Designing a minibinder for glutamine amidotransferase-like class 1 domain-containing protein 1

Our target is glutamine amidotransferase-like class 1 domain-containing protein 1, from a bilaterian animal, possibly just one domain of it.

Target sequence: MASRGSCLVVISSAVEGVSAGPFMQACTLVNQSFAIQLASPSGRQAEYVNQDDNNRRWFNEFRSKASSTPISLDTVDVNRYSAILIPPCPGAIHDLVSNKDLAQIIAHFMKKKKPICAIGHGVAGLCCARGDDGKTWELDGFSLTAPSLFEVGRLPEFSSMPIVLEDFVKDHGGKYTASEPDCNHVVIDRHVITGQNTQSTVTAVQNLILMCSNISSGGSGATGGSISSGGSSGSGGGSQKHLRPSSMGLNLTILGY

The site has a helical region, mixing hydrophobic and charged side chains, and a strand flanked by loops.

Our starting binder, 63 residues long: MKKFKFPEYFLRVRDKEVFYQIAFYLLQKALNSDDPDIEYTLTVSYDEDDDTWYIDVKRRKRR

All structures and binding effects here are computed predictions, not measurements. Each round mutates the incumbent, the best binder so far, and mutations carry forward only when the variant replaces it.

Problem 1. Binder loop residue F4 has no stable target contact, while helix residue V18 rests on target F150 and R154. Does F4R+V18T leave predicted affinity unchanged?

Solution. No, predicted affinity rises, and this becomes the incumbent. R4 grazes target D171 and H172, while T18 keeps R154. Arginine may suit the nearby acid, but neither mutation can claim the credit alone.

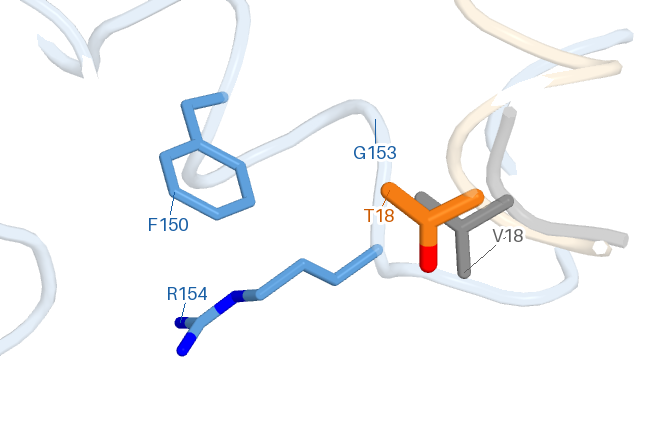
V18T, with the old side chain gray, the new one orange, and target F150, G153 and R154 blue. Dashes in these pictures mark polar contacts in a single prediction; the text goes by what most predictions agree on, which may be fewer bonds.

Problem 2. On the binder's strands, L11 brushes target L149, and Y40 meets target I254 through both backbone and side chain. Would L11Q+Y40F tighten or loosen the grip?

Solution. Loosen it, the prediction says. Q11 reaches target F150 and P181, and F40 keeps both interactions, but binder V44 loses its packing against target L250. Polar glutamine may suit these hydrophobic neighbors poorly.

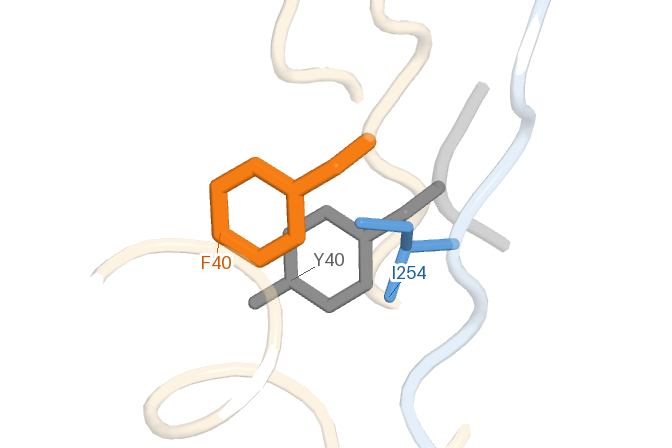
Y40F beside target I254.

Problem 3. In the binder's first strand, Y9 lies against target L149 and E166 and hydrogen-bonds to D167, while V13 has no lasting contact. Is it correct to say that Y9H+V13I outperforms the incumbent?

Solution. Yes, predicted binding improves greatly, and we carry both forward. H9 keeps tyrosine's contacts, I13 reaches target F150, and binder L11 settles onto L149, although binder K29 loses its salt bridge to target D171. A smaller ring and an extra methyl group may together improve the strand's fit.

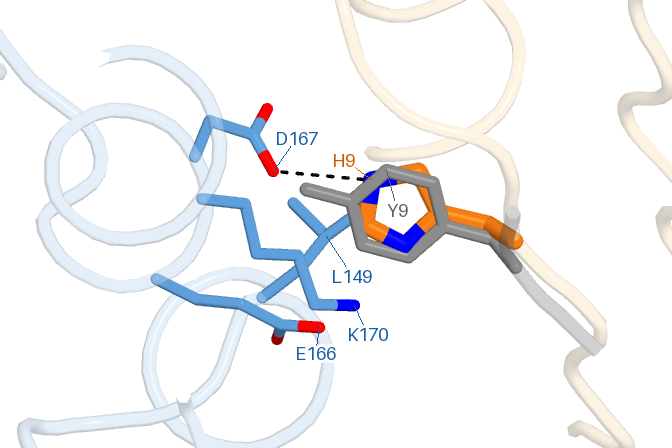
Y9H among target L149, E166, D167 and K170.

Problem 4. Binder helix residue A30 touches target I254, and loop residue D35 skims target G256. Does A30L+D35N leave affinity intact?

Solution. Yes, predicted affinity is about the same, so the incumbent stays. Both positions keep their partners, suggesting that there is room beside I254 but little reward for filling it.

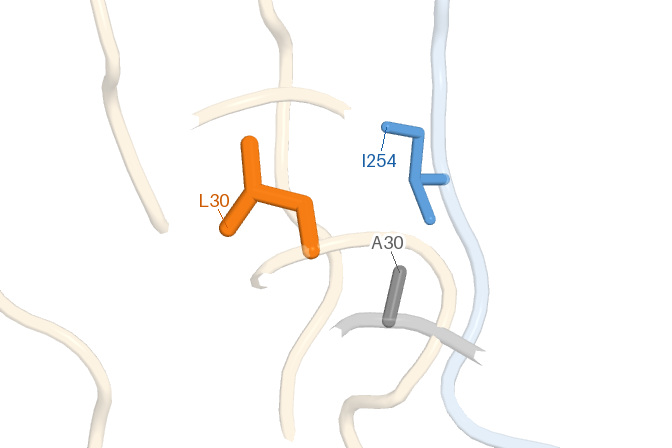
A30L beside target I254.

Problem 5. Binder L11 now rests on target L149, while T52, in the third strand, has no regular partner. Would L11F+T52I tighten or loosen the grip?

Solution. The modelled grip loosens. F11 adds target F150, and I52 remains unengaged. The contacts do not explain the loss.

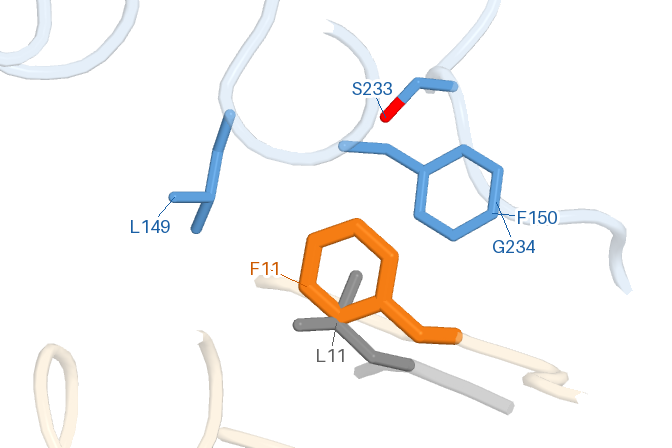
L11F near target L149 and F150.

Problem 6. Binder helix residue Q21 hydrogen-bonds to the target backbone at G153 and L155 and leans on F158; binder L11 touches target L149. Does L11F+Q21I outperform the incumbent?

Solution. No, it is predicted to bind far worse. No reliable arrangement of the complex emerges, so we cannot inspect new contacts. Isoleucine's side chain cannot hydrogen-bond, which may explain the steeper fall than in round 5.

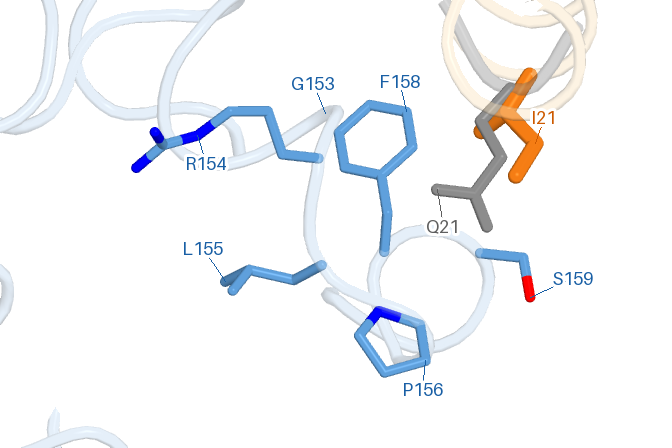
Q21I laid onto the earlier design's pose, near target G153, L155 and F158.

Problem 7. Take binder Q21 again, bonded to the target backbone, with second-strand E39, which lies against target T253 and L255. Does Q21Y+E39K preserve affinity?

Solution. No, computed affinity drops sharply. K39 keeps its neighbors, and Y21 still meets target F158, but the hydrogen bonds vanish. Their loss is a plausible cause, though the charge reversal may contribute.

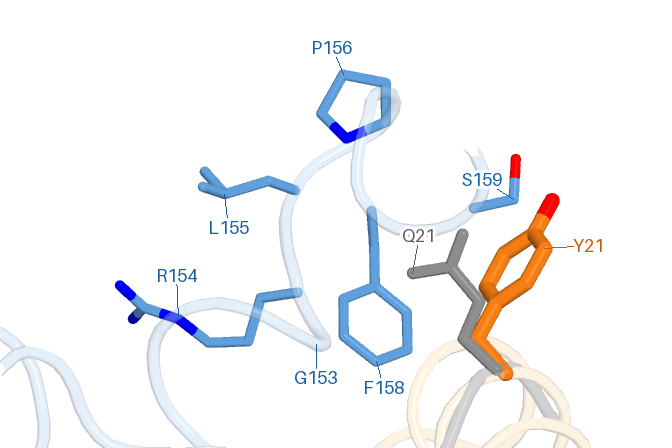
Q21Y near target G153, L155 and F158.

Problem 8. Binder helix residue Y25 nestles among target L149, F158 and V164 and hydrogen-bonds to D167. Binder loop residue D50 forms a salt bridge with target K241. Would Y25L+D50N strengthen or weaken the hold?

Solution. Weaken it greatly, by prediction. The binder cannot be placed with confidence. Leucine lacks tyrosine's ring and hydroxyl, and asparagine lacks aspartate's charge; either loss could matter.

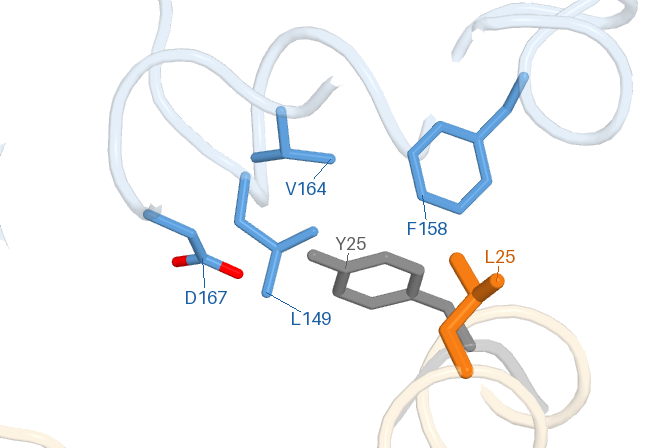
Y25L laid onto the earlier pose, among target L149, F158, V164 and D167.

Problem 9. Binder Y25 occupies that same pocket, and loop residue P36 sits against target Y257. Is it fair to say that Y25K+P36M beats the incumbent?

Solution. No, predicted binding falls far short, again without a dependable pose. Lysine could in principle pair with target D167, so both rounds suggest that the aromatic ring matters, though neither isolates it.

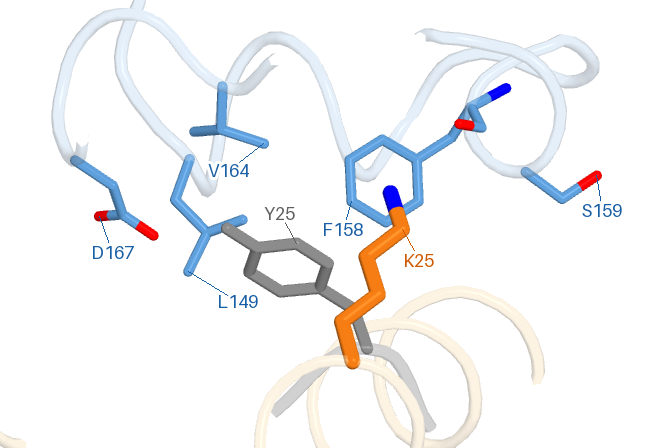
Y25K laid onto the earlier pose, among target L149, F158, V164 and D167.

Problem 10. On the binder's strands, Y46 pairs backbones with target M248, and Y54 rests on target K241. Does Y46D+Y54F leave affinity intact?

Solution. No, predicted affinity drops. D46 loses the backbone bond and only grazes target P245 and M248, while F54 disengages. Aspartate is a poor strand former and may fray the pairing.

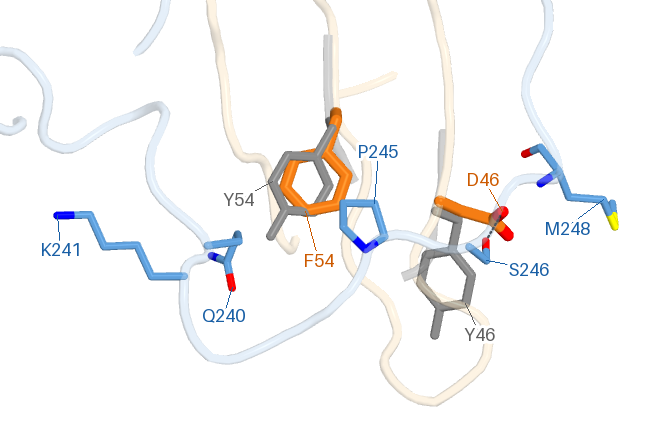
Y46D+Y54F near target K241, P245 and M248.

Problem 11. Binder first-strand R12 brushes target F150, and second-strand L42 pairs backbones with target L252. Would R12T+L42F tighten or loosen the grip?

Solution. The computed grip loosens greatly. T12 skims target F150 and G237, F42 keeps the backbone bond, and binder T18 loses contact with F150. The ring may fit poorly between the chains, but the contacts leave the cause unclear.

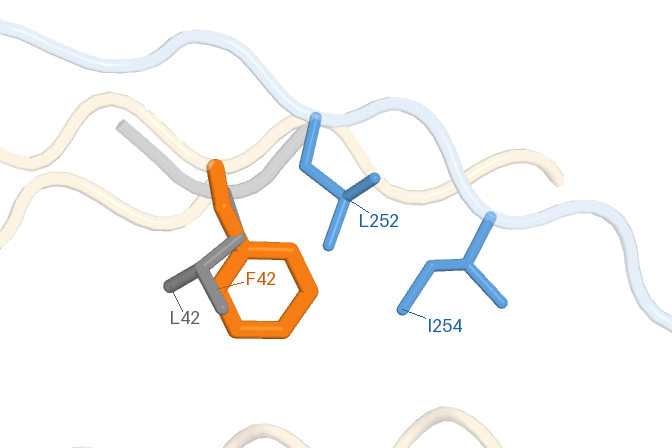
L42F beside target L252 and I254.

Problem 12. Consider two binder leucines together, L11 on target L149 and L42 paired with target L252. Does L11Y+L42A outperform the incumbent?

Solution. No, predicted binding is far weaker. The pose shifts: Y11 touches target L149 and F150, binder H9 leaves L149, and A42 loses its backbone bond. Perhaps leucine's size helps seat each strand.

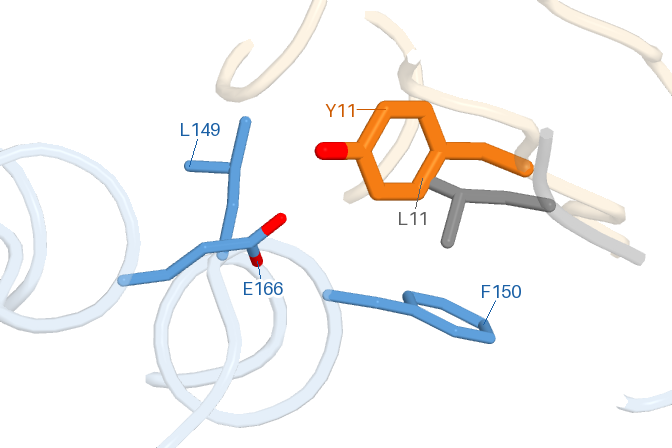
L11Y near target L149, F150 and E166.

Problem 13. Binder A30 touches target I254, while third-strand V57 has no consistent target contact. Does A30I+V57S preserve affinity?

Solution. Yes, expected affinity is roughly level, and we keep the incumbent. I30 still meets I254, and S57 stays unengaged. As in round 4, position 30 appears to tolerate a larger hydrophobic side chain.

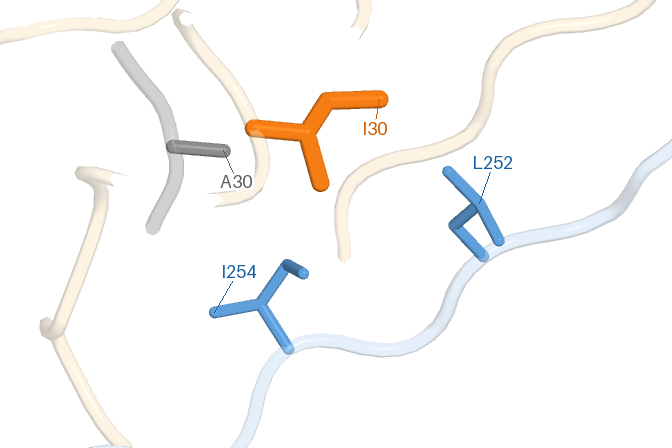
A30I beside target L252 and I254.

Problem 14. Return to binder L11, on target L149, and Q21, bonded to target G153 and L155. Would L11F+Q21N strengthen or weaken the hold?

Solution. Weaken it, the prediction says. F11 adds target F150, and N21 retains glutamine's contacts. The loss is milder than in round 6, whose variant differs only at position 21, so asparagine serves better than isoleucine, probably through its hydrogen bonds.

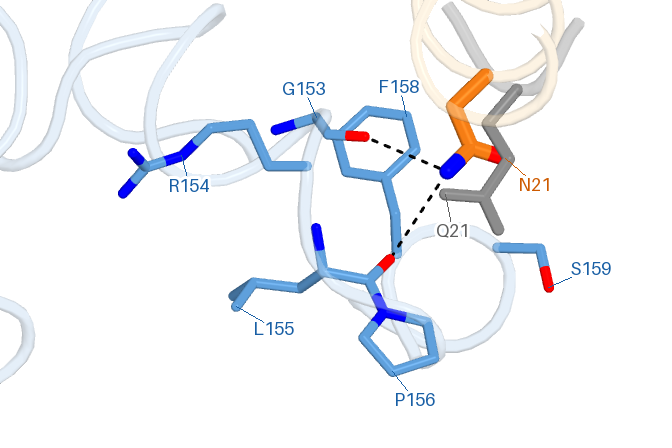
Q21N near target G153, L155 and F158.

Problem 15. Binder helix residue I22 sits against target L149, F150 and G153, while strand residue S45 grazes target M248 and G249. Can we say that I22Y+S45I beats the incumbent?

Solution. No, modelled binding is far poorer, with no trustworthy pose. Tyrosine may be too large where the helices meet, although S45I could share the blame.

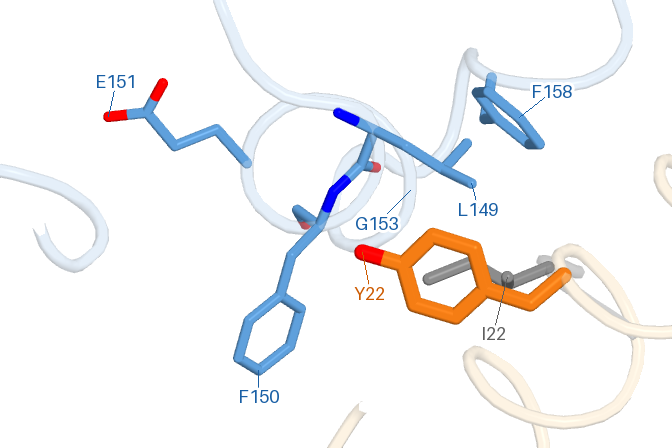
I22Y laid onto the earlier pose, near target L149, F150 and G153.

Problem 16. In the binder's loops, P7 rests on target D167 and K170, and D34 brushes target G256 and Y257. Does P7Y+D34V leave affinity intact?

Solution. No, computed affinity declines. Y7 adds hydrogen bonds to target D171 and V34 keeps its light contacts, but binder L11 and L31 lose target L149 and I254, respectively. Proline's rigidity may be worth more than the new bonds.

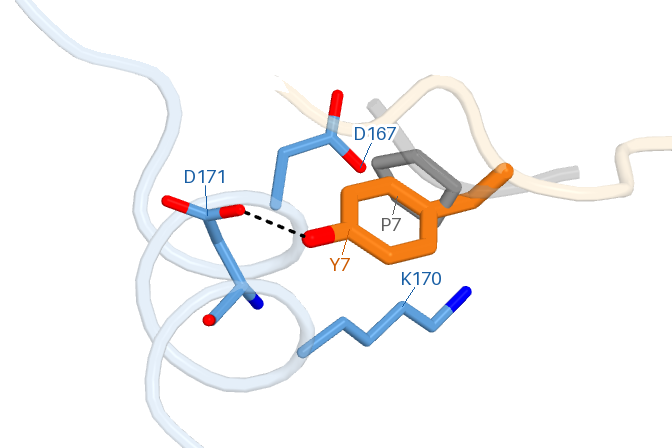
P7Y beside target D167, K170 and D171.

Problem 17. In the incumbent, binder T18 touches target F150 and R154, and L42 pairs with target L252. Would T18A+L42Q tighten or loosen the grip?

Solution. Loosen it, by prediction. A18 keeps only R154. Q42 retains its backbone bond, but binder Y46 loses its bond to target M248. Reduced hydrophobic packing at either mutated position could be responsible.

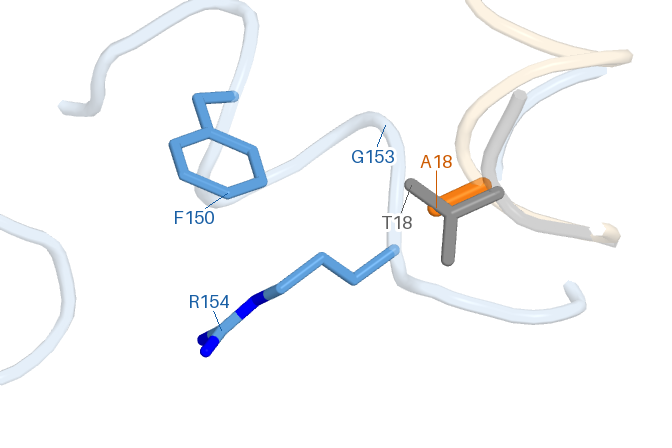
T18A near target F150, G153 and R154.

Problem 18. Binder loop residue K5 skims target D171, while strand residue H9 touches target L149 and E166 and bonds to D167. Does K5D+H9A outperform the incumbent?

Solution. No, predicted binding is much worse. Neither new residue holds a target contact, and binder P7 and L11 lose packing too. Alanine probably removes an anchor, while aspartate may be repelled by this acidic patch.

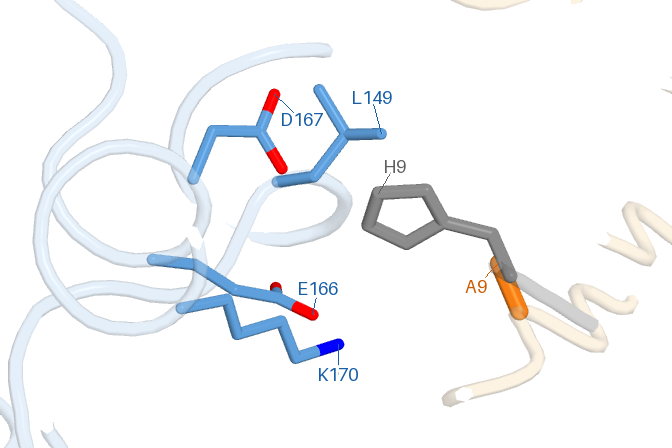
H9A near target L149, E166, D167 and K170.

The best design is therefore the incumbent from round 3. It carries F4R+Y9H+V13I+V18T and is predicted to bind far better than the start, with a confidently modelled interface.

Final sequence: MKKRKFPEHFLRIRDKETFYQIAFYLLQKALNSDDPDIEYTLTVSYDEDDDTWYIDVKRRKRR

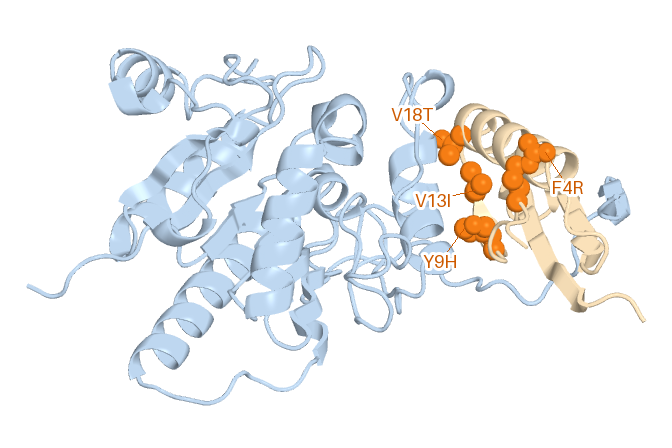
The final complex, with the target pale blue, the binder pale orange, and side chains that differ from the start as orange spheres.

What, then, does this target want? The predictions favor covering target L149, F150 and F158 with well-fitted hydrophobic side chains: leucine at binder position 11, isoleucine at 13 and 22, and tyrosine at 25. They also favor specific polar partners, with binder H9 and Y25 bonding to target D167 and an amide at binder position 21 bonding to the target backbone.

Along the target strand, the predictions favor backbone pairing through binder positions 40, 42, 44 and 46, retaining leucine at 42 and a good strand former such as tyrosine at 46. Binder D47 and D50 supply negative charge beside target K241, and position 30 accepts alanine, leucine or isoleucine.

Because the mutations come in pairs, the cautions are inferences. The predictions favor avoiding aromatic or polar replacements at binder position 11, extra bulk at 22, and removal of the proline at 7, the amide at 21 or the rings at 9 and 25. An added contact is no guarantee of better predicted binding.